The target is a HIRAN domain-containing protein from Acidithiobacillaceae.

Target sequence: MRRISNLAFNQEFPEASGLSGIPADNQVRISRDTGNPYDRDAVGIWLGGHPKTPIGWLYRKDGNRDAVLQKLDAGGEITGHIEQRSRRKGEKPRKVVVFWL

Starting binder sequence: SEEEIKELQKLLNKIIKALIKYARSGDEKDYKKLRKAFRDFMMALMIMGPSGDDDDDDEEEIIDNLIDKYDDLWDLFMKLKKLFKKKKKKQ

This is the structural model for those sequences.
């Protein structure tokens, strides 16, 4: 089933990989960020080529978080892609992750 | 909630204050304090941020504006970091 969640963007994600013409490679894996010192149940969003630093996380209150954790804990794999979407007319785009459960 | 929004605003103001100090000094101590202020905001945002539930569109707009300001402050921080790096090389 197709799902959409807000992306809590990680500003410490390497600037060079985010800025300079990584063409349309917005594909991600969704998995636990088990080393996260702030939330042991953190769900990380991972671009290829950056195994130690997620591009972001699901928000703790995200409505899809429990379903994601349940699938991951059952040994499932979750993949998706990042999009930018406006919430309201004239607002800056927000990053979202689109994925399949 | 209004309390969570007030906390995010307080943390954002701490970023602004730390950014001004770093902009004036270029010191490693102020750099580290500024990075901590950014990290404190990000961690609070991860916990307090939107559920994706549409029940409170006004609250989400306020949080979106805070995120936009946070992003702008990060961009300024990166510019300052580059400027201070150039100064050290010319020394």

Every structure and every effect on binding described here was computed rather than measured.

## Round 1: M42→D

Binder M42, in helix 2, lay against target W57. Relative to the starting design, M42→D was predicted to disfavor complex formation, and it was dropped. The aspartate only grazed target Q11, and binder S51 lost its contact with target K61, although binder K81 found a salt bridge to target E15. A short, charged side chain was probably a poor substitute for methionine beside an aromatic surface, where it would have to shed water for little return.

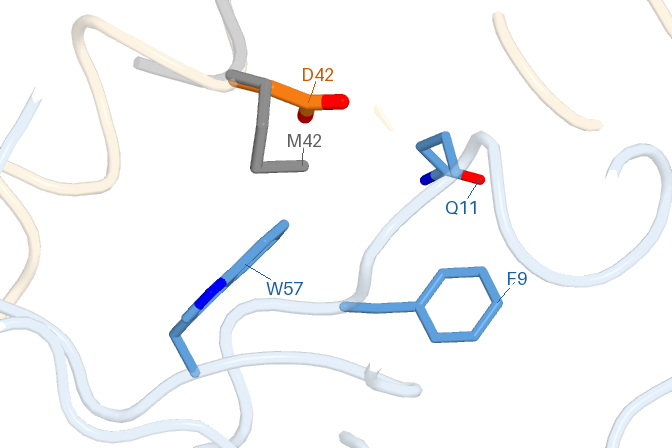
M42→D with target F9, Q11 and W57; the old side chain is gray, the new one orange and the target residues blue. Only one of the repeated predictions is pictured each time, with dashes for its possible hydrogen bonds; a bond that most other predictions lack is treated as absent in the text.

## Round 2: D68→E

In helix 3, D68→E lengthened an acidic side chain that had rested against target K92. The binder's predicted affinity held steady, so the aspartate stayed. The glutamate found no lasting partner, and binder D72 lost its salt bridge to target K92. Helix 2 meanwhile picked up contacts with target A8 and Y38, which may have offset the losses.

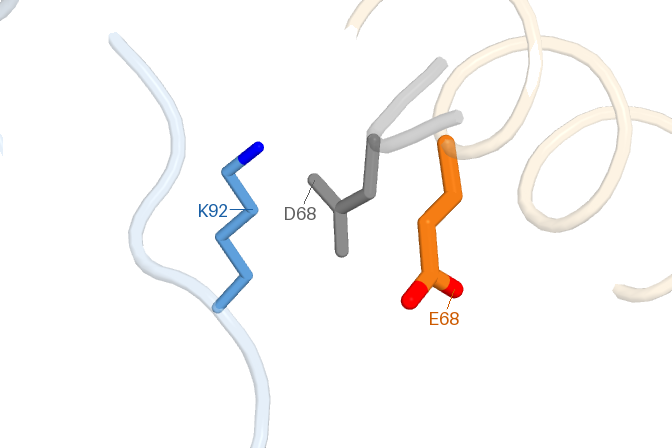
D68→E beside target K92.

## Round 3: I47→D

Binder I47, in helix 2, leaned on target R60. The modelled grip of the I47→D variant neither tightened nor loosened, and the mutation was not kept. The aspartate formed a salt bridge with that same arginine, while the bridge from binder R39 to target E12 disappeared. Arginine offers both an aliphatic stem and a charged tip, so this looked like an even trade of packing for charge pairing.

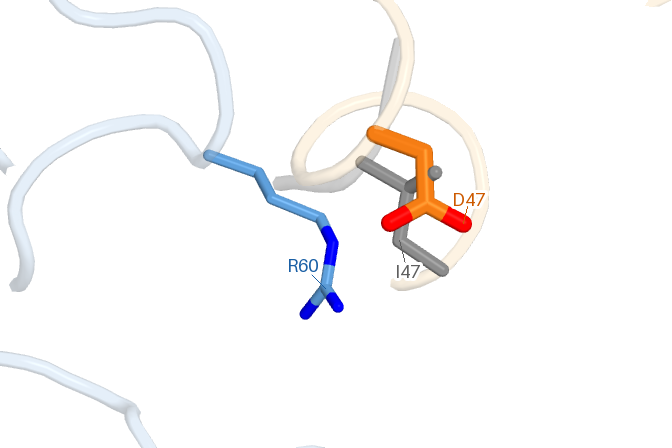
I47→D beside target R60.

## Round 4: S51→Q

Binder S51, in the loop after helix 2, touched target K61 and shared a backbone hydrogen bond with target G63. Under S51→Q, the computed interface became neither stronger nor weaker, and serine was retained. Glutamine kept the lysine contact but lost the hydrogen bond. Either that bond was worth little, or new helix 2 contacts with target A8 and Y38 made up for it.

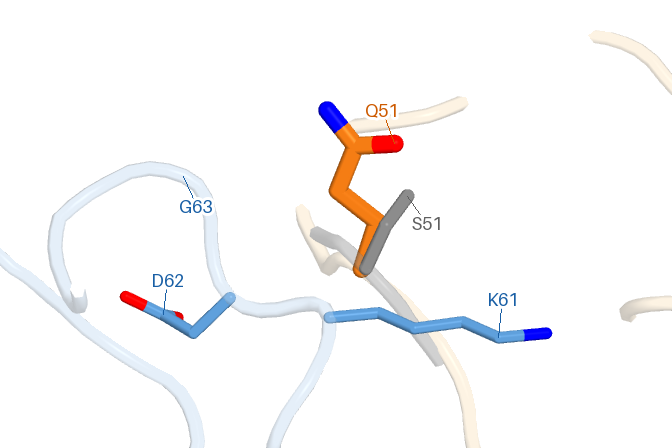
S51→Q with target K61, D62 and G63.

## Round 5: W74→F

Binder W74, in helix 3, sat against target Q11. Frankly, the W74→F mutant looked like a wash in the predictions, and it was set aside. Phenylalanine still met target Q11 and also reached A16, while binder M42 gained contacts with target Q11 and E12. A smaller nonpolar ring could apparently do the work of the indole.

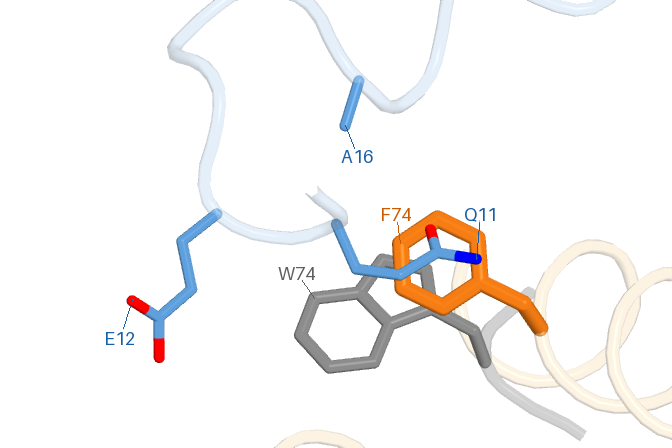
W74→F with target Q11, E12 and A16.

## Round 6: I63→F

Binder I63, in helix 3, had no consistent contact with the target. Compared with the starting design, I63→F was predicted to favor complex formation, and this variant became the best design so far.

The phenylalanine had no stable target partner either. Elsewhere, binder D40 and I47 engaged target Y38 and binder M46 reached target A8, while the binder's loop let go of target Y59 and G63. The larger ring may have adjusted how the helices sat together. However, the same gains had appeared in rounds 2 and 4 without benefit, so they do not by themselves explain the result.

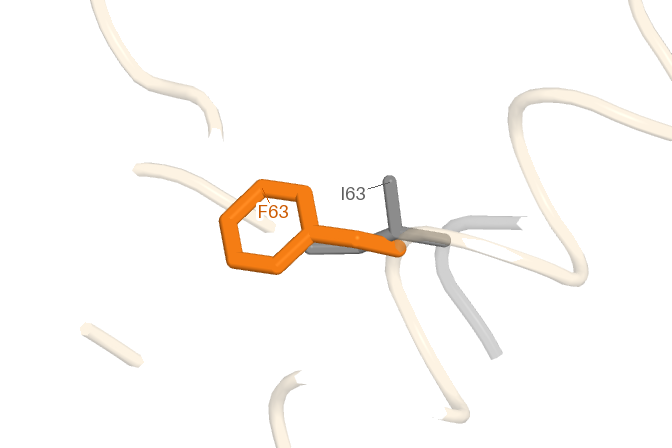
I63→F, with no target residue near enough to be drawn.

## Round 7: E60→Q

On the new background, E60→Q removed a charge from a helix 3 residue that had no regular target partner. Computed affinity was essentially unchanged, and the glutamate stayed. The glutamine just brushed target R94. Binder D64, I67 and D68 lost interactions with that arginine, while binder D57 gained a salt bridge to target R88, suggesting that contacts were redistributed for no net gain.

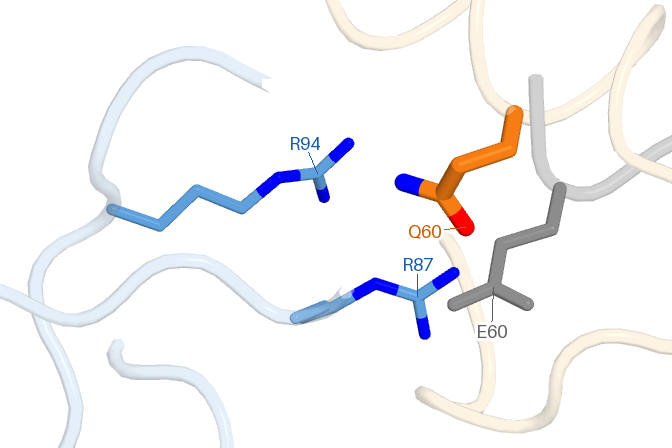
E60→Q with target R87 and R94.

## Round 8: D68→N

In the best design so far, binder D68 formed a salt bridge with target R94. The D68→N variant was predicted to hold the target no more and no less tightly, and it was not adopted. Asparagine hydrogen-bonded to the same arginine. Together with the earlier glutamate result, this suggested that neither the charge nor the exact length of this side chain was critical.

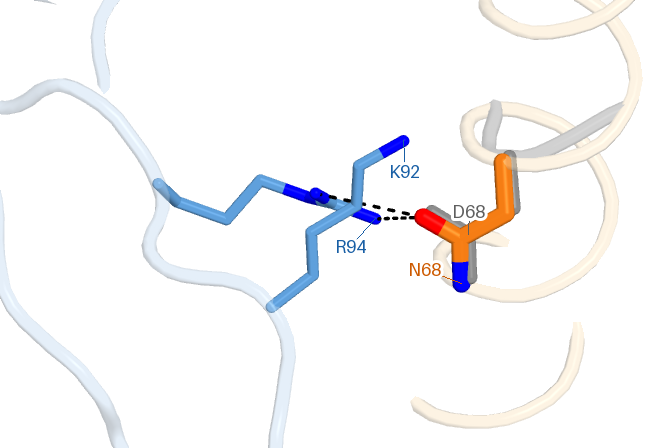
D68→N with target K92 and R94.

## Round 9: R39→L

Binder R39, in helix 2, paired with target E12 and lay along target Y38. With R39→L, the modelled interface was about as strong as before, so arginine remained. Leucine preserved the tyrosine contact and gave up the salt bridge. That ion pair probably contributed little, as is common when water competes for the charges.

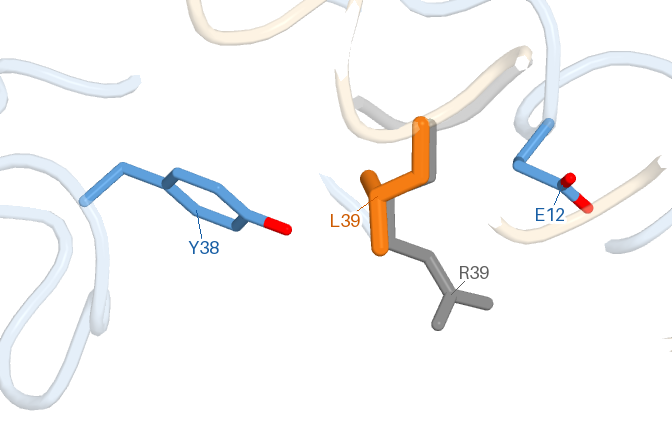
R39→L with target E12 and Y38.

## Round 10: S51→H

By now, binder S51 touched only target K61. In all honesty, the S51→H mutant looked no better or worse by prediction, and it went no further. Histidine made the same lysine contact, and binder I67 came away from target R94. With serine, glutamine and histidine faring alike, this loop position seemed undemanding among polar side chains.

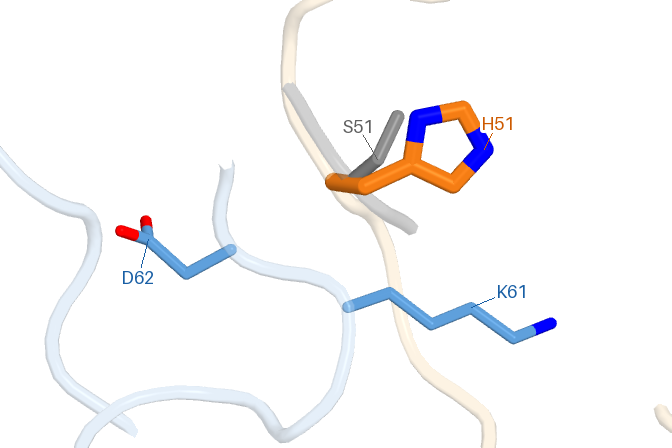
S51→H with target K61 and D62.

## Round 11: Y70→F

Binder Y70, in helix 3, rested on target Q11. Relative to the best design so far, Y70→F appeared to leave predicted complex formation unaffected, and it was not carried forward. The phenyl ring stayed on the glutamine, joined there by binder M42, while binder D64 lost contact with target R87. The tyrosine hydroxyl seemed to be neither an asset nor a burden.

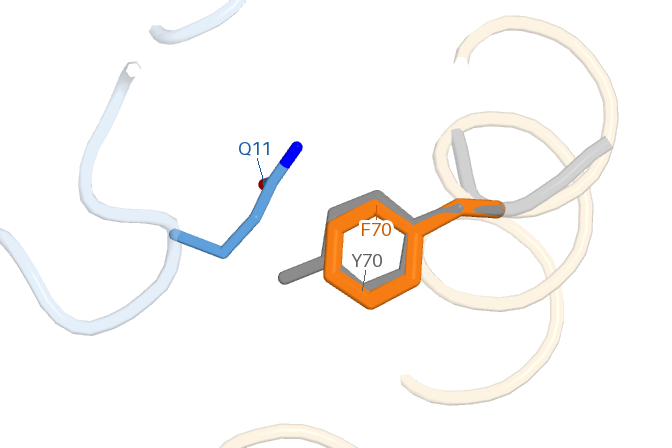
Y70→F beside target Q11.

## Round 12: Y70→L

Y70→L replaced the same ring, which lay against target Q11, with a branched aliphatic side chain. The binder's predicted affinity rose, and the variant carrying I63→F/Y70→L became the best design so far.

Leucine kept the contact with target Q11. Binder M42 also closed on that glutamine and binder W74 reached target E12, while helix 3 gave up contacts with target R87, K92 and R94. Since phenylalanine had not helped, losing the hydroxyl was unlikely to be the explanation. More plausibly, the smaller, nonaromatic side chain let its neighbors settle better around target Q11 and E12.

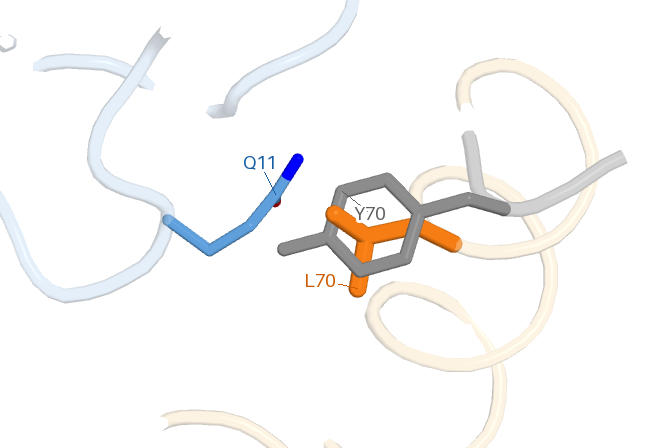
Y70→L beside target Q11.

## Round 13: D57→E

Binder D57, early in helix 3, made a salt bridge with target R88. The computed grip of the D57→E variant was neither firmer nor looser, and aspartate was kept. Glutamate maintained the bridge and added some packing against the arginine. Presumably the charges already reached each other, leaving little for an extra methylene to do.

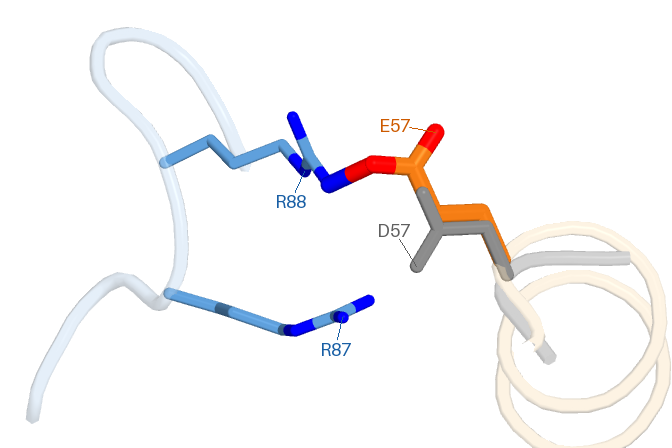
D57→E with target R87 and R88.

## Round 14: M46→V

Binder M46, in helix 2, nestled against target A8 and W57, with its backbone hydrogen-bonded to that of target R60. Under M46→V, the interface was predicted to grow neither stronger nor weaker, and methionine stayed. Valine lost the alanine contact but retained the tryptophan contact and the hydrogen bond, which may be the interactions that matter most here. Binder I67 also returned to target R94.

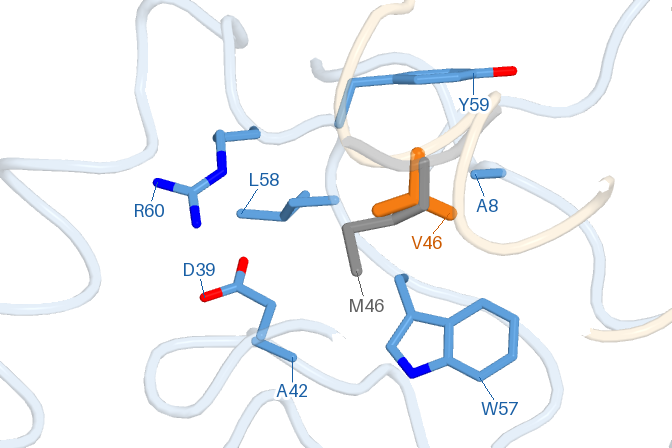
M46→V with nearby target residues, including A8, W57 and R60.

## Round 15: W74→H

Binder W74 now covered both target Q11 and E12. Honestly, the W74→H mutant looked like a large step backward in the predictions, and it was rejected. Histidine made no persistent target contact, and the binder shifted its pose. Binder M42 left target E12, and binder E60 lost its salt bridge to target R87.

Phenylalanine had been tolerated here, albeit on the starting background, so the indole itself was probably not essential. The position more likely needed a sizable hydrophobic face, which the small, polar imidazole could not supply.

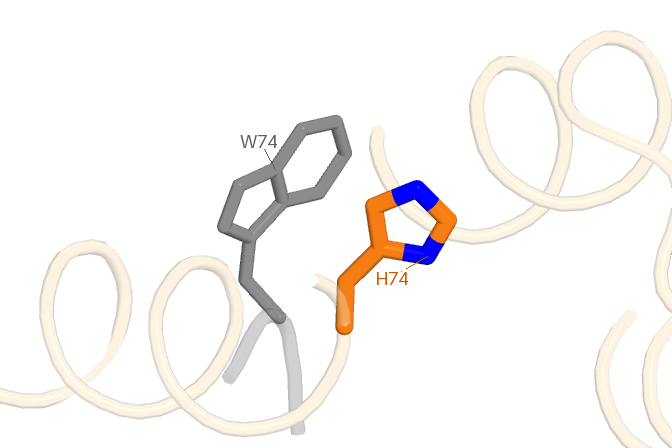
W74→H, with the old binder superimposed on the new pose and no target residue near enough to be drawn.

## Round 16: E60→D

In the best design so far, binder E60 bridged to target R87 and R88. Against that design, E60→D was predicted neither to favor nor to disfavor complex formation, and it was left behind. The shorter aspartate only skimmed target R88, while binder R35 and K81 gained salt bridges to target E15. The lost bridges were apparently either modest contributors or easily replaced.

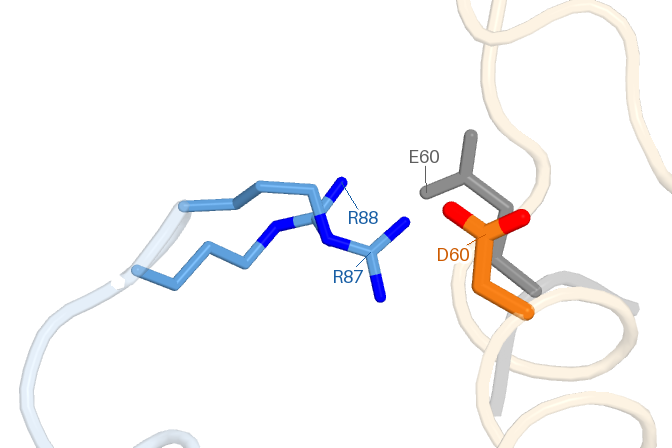
E60→D with target R87 and R88.

## Round 17: D71→L

D71→L altered a helix 3 residue that hydrogen-bonded to target Q11 and touched target L19. The binder's computed affinity fell, so aspartate was retained. Leucine contacted target L19 and K92 but could not make the hydrogen bond. Helix 2 rearranged its contacts too, with binder M42 leaving target N10 and E12, and binder D40 releasing target Y38. The polar link to the glutamine may have held the binder in register in a way that nonpolar contact could not.

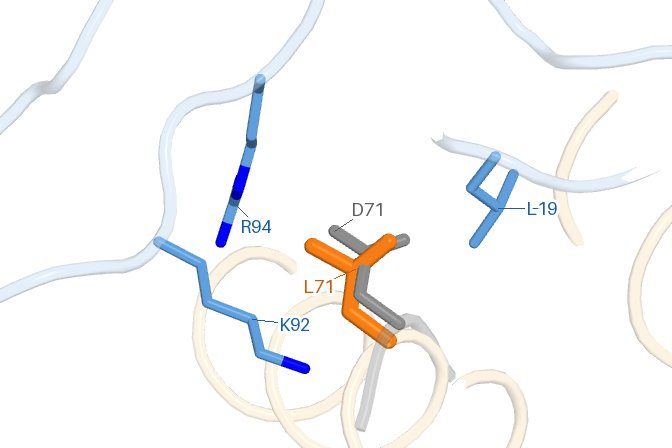
D71→L with target L19, K92 and R94, the old binder superimposed on the new pose.

## Round 18: D40→L

Binder D40, in helix 2, made a hydrogen bond to target Y38. The predicted hold of the D40→L variant neither tightened nor slackened, and the mutation was not taken up. Leucine lay against the tyrosine instead, while binder R39 lost its contact with it. Tyrosine can accommodate polar and nonpolar partners, so one interaction probably stood in for another.

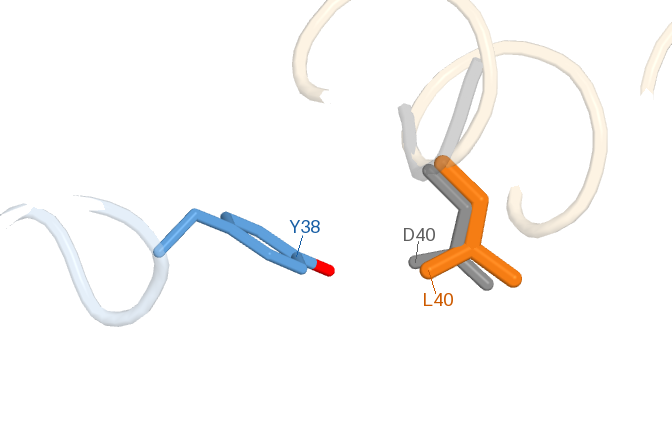
D40→L beside target Y38.

## Round 19: D75→M

Binder D75, in helix 3, made only glancing contact with target S17 and L19. Under D75→M, the modelled interface neither gained nor lost strength, and aspartate stayed. Methionine found no stable partner, suggesting that this position was too peripheral to make use of a longer hydrophobic side chain.

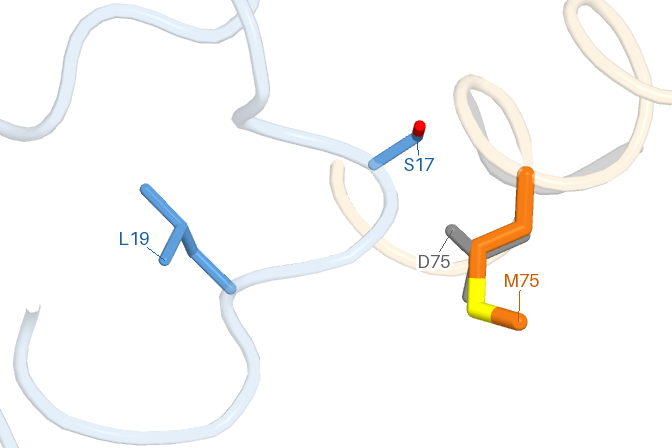
D75→M with target S17 and L19.

## The best design and what the target favors

The best design overall carried I63→F/Y70→L. It was predicted to bind far better than the starting design, and its interface was modelled with confidence.

Final binder sequence: SEEEIKELQKLLNKIIKALIKYARSGDEKDYKKLRKAFRDFMMALMIMGPSGDDDDDDEEEIFDNLIDKLDDLWDLFMKLKKLFKKKKKKQ

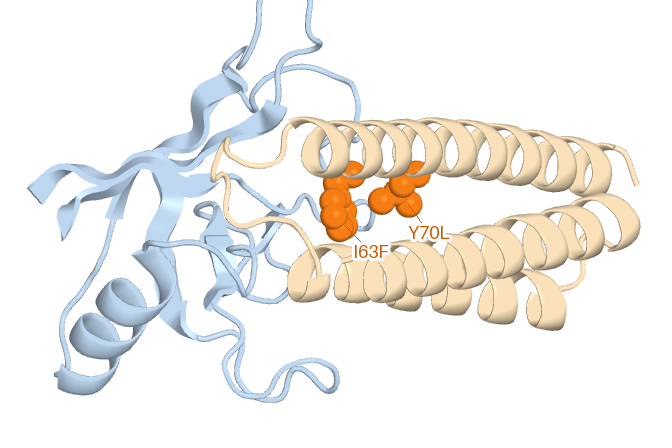
The whole final complex, with the target pale blue, the binder pale orange and the side chains changed by I63→F/Y70→L as orange spheres.

The predictions favor a binder that fits closely around target Q11 and E12, using binder positions 42, 70, 71 and 74. They favor methionine over aspartate at 42, leucine over an aromatic ring at 70, a hydrogen-bonding aspartate at 71, and a large hydrophobic ring at 74. They also favor phenylalanine at binder position 63, apparently through an indirect effect.

Binder M43, M46 and I47 extend the modelled interface across target A8, Y38, W57 and R60, although 46 and 47 each tolerated a substitution and 43 was never varied. The acidic residues of helix 3 complement target R87, R88 and R94, but changing their length or neutralizing them singly brought no predicted gain. Nor did adding hydrophobic side chains at binder positions 39, 40 or 75. The changes to avoid, by these predictions, are a short acid at 42, a nonpolar replacement for the hydrogen bond at 71 and, above all, a small polar ring at 74.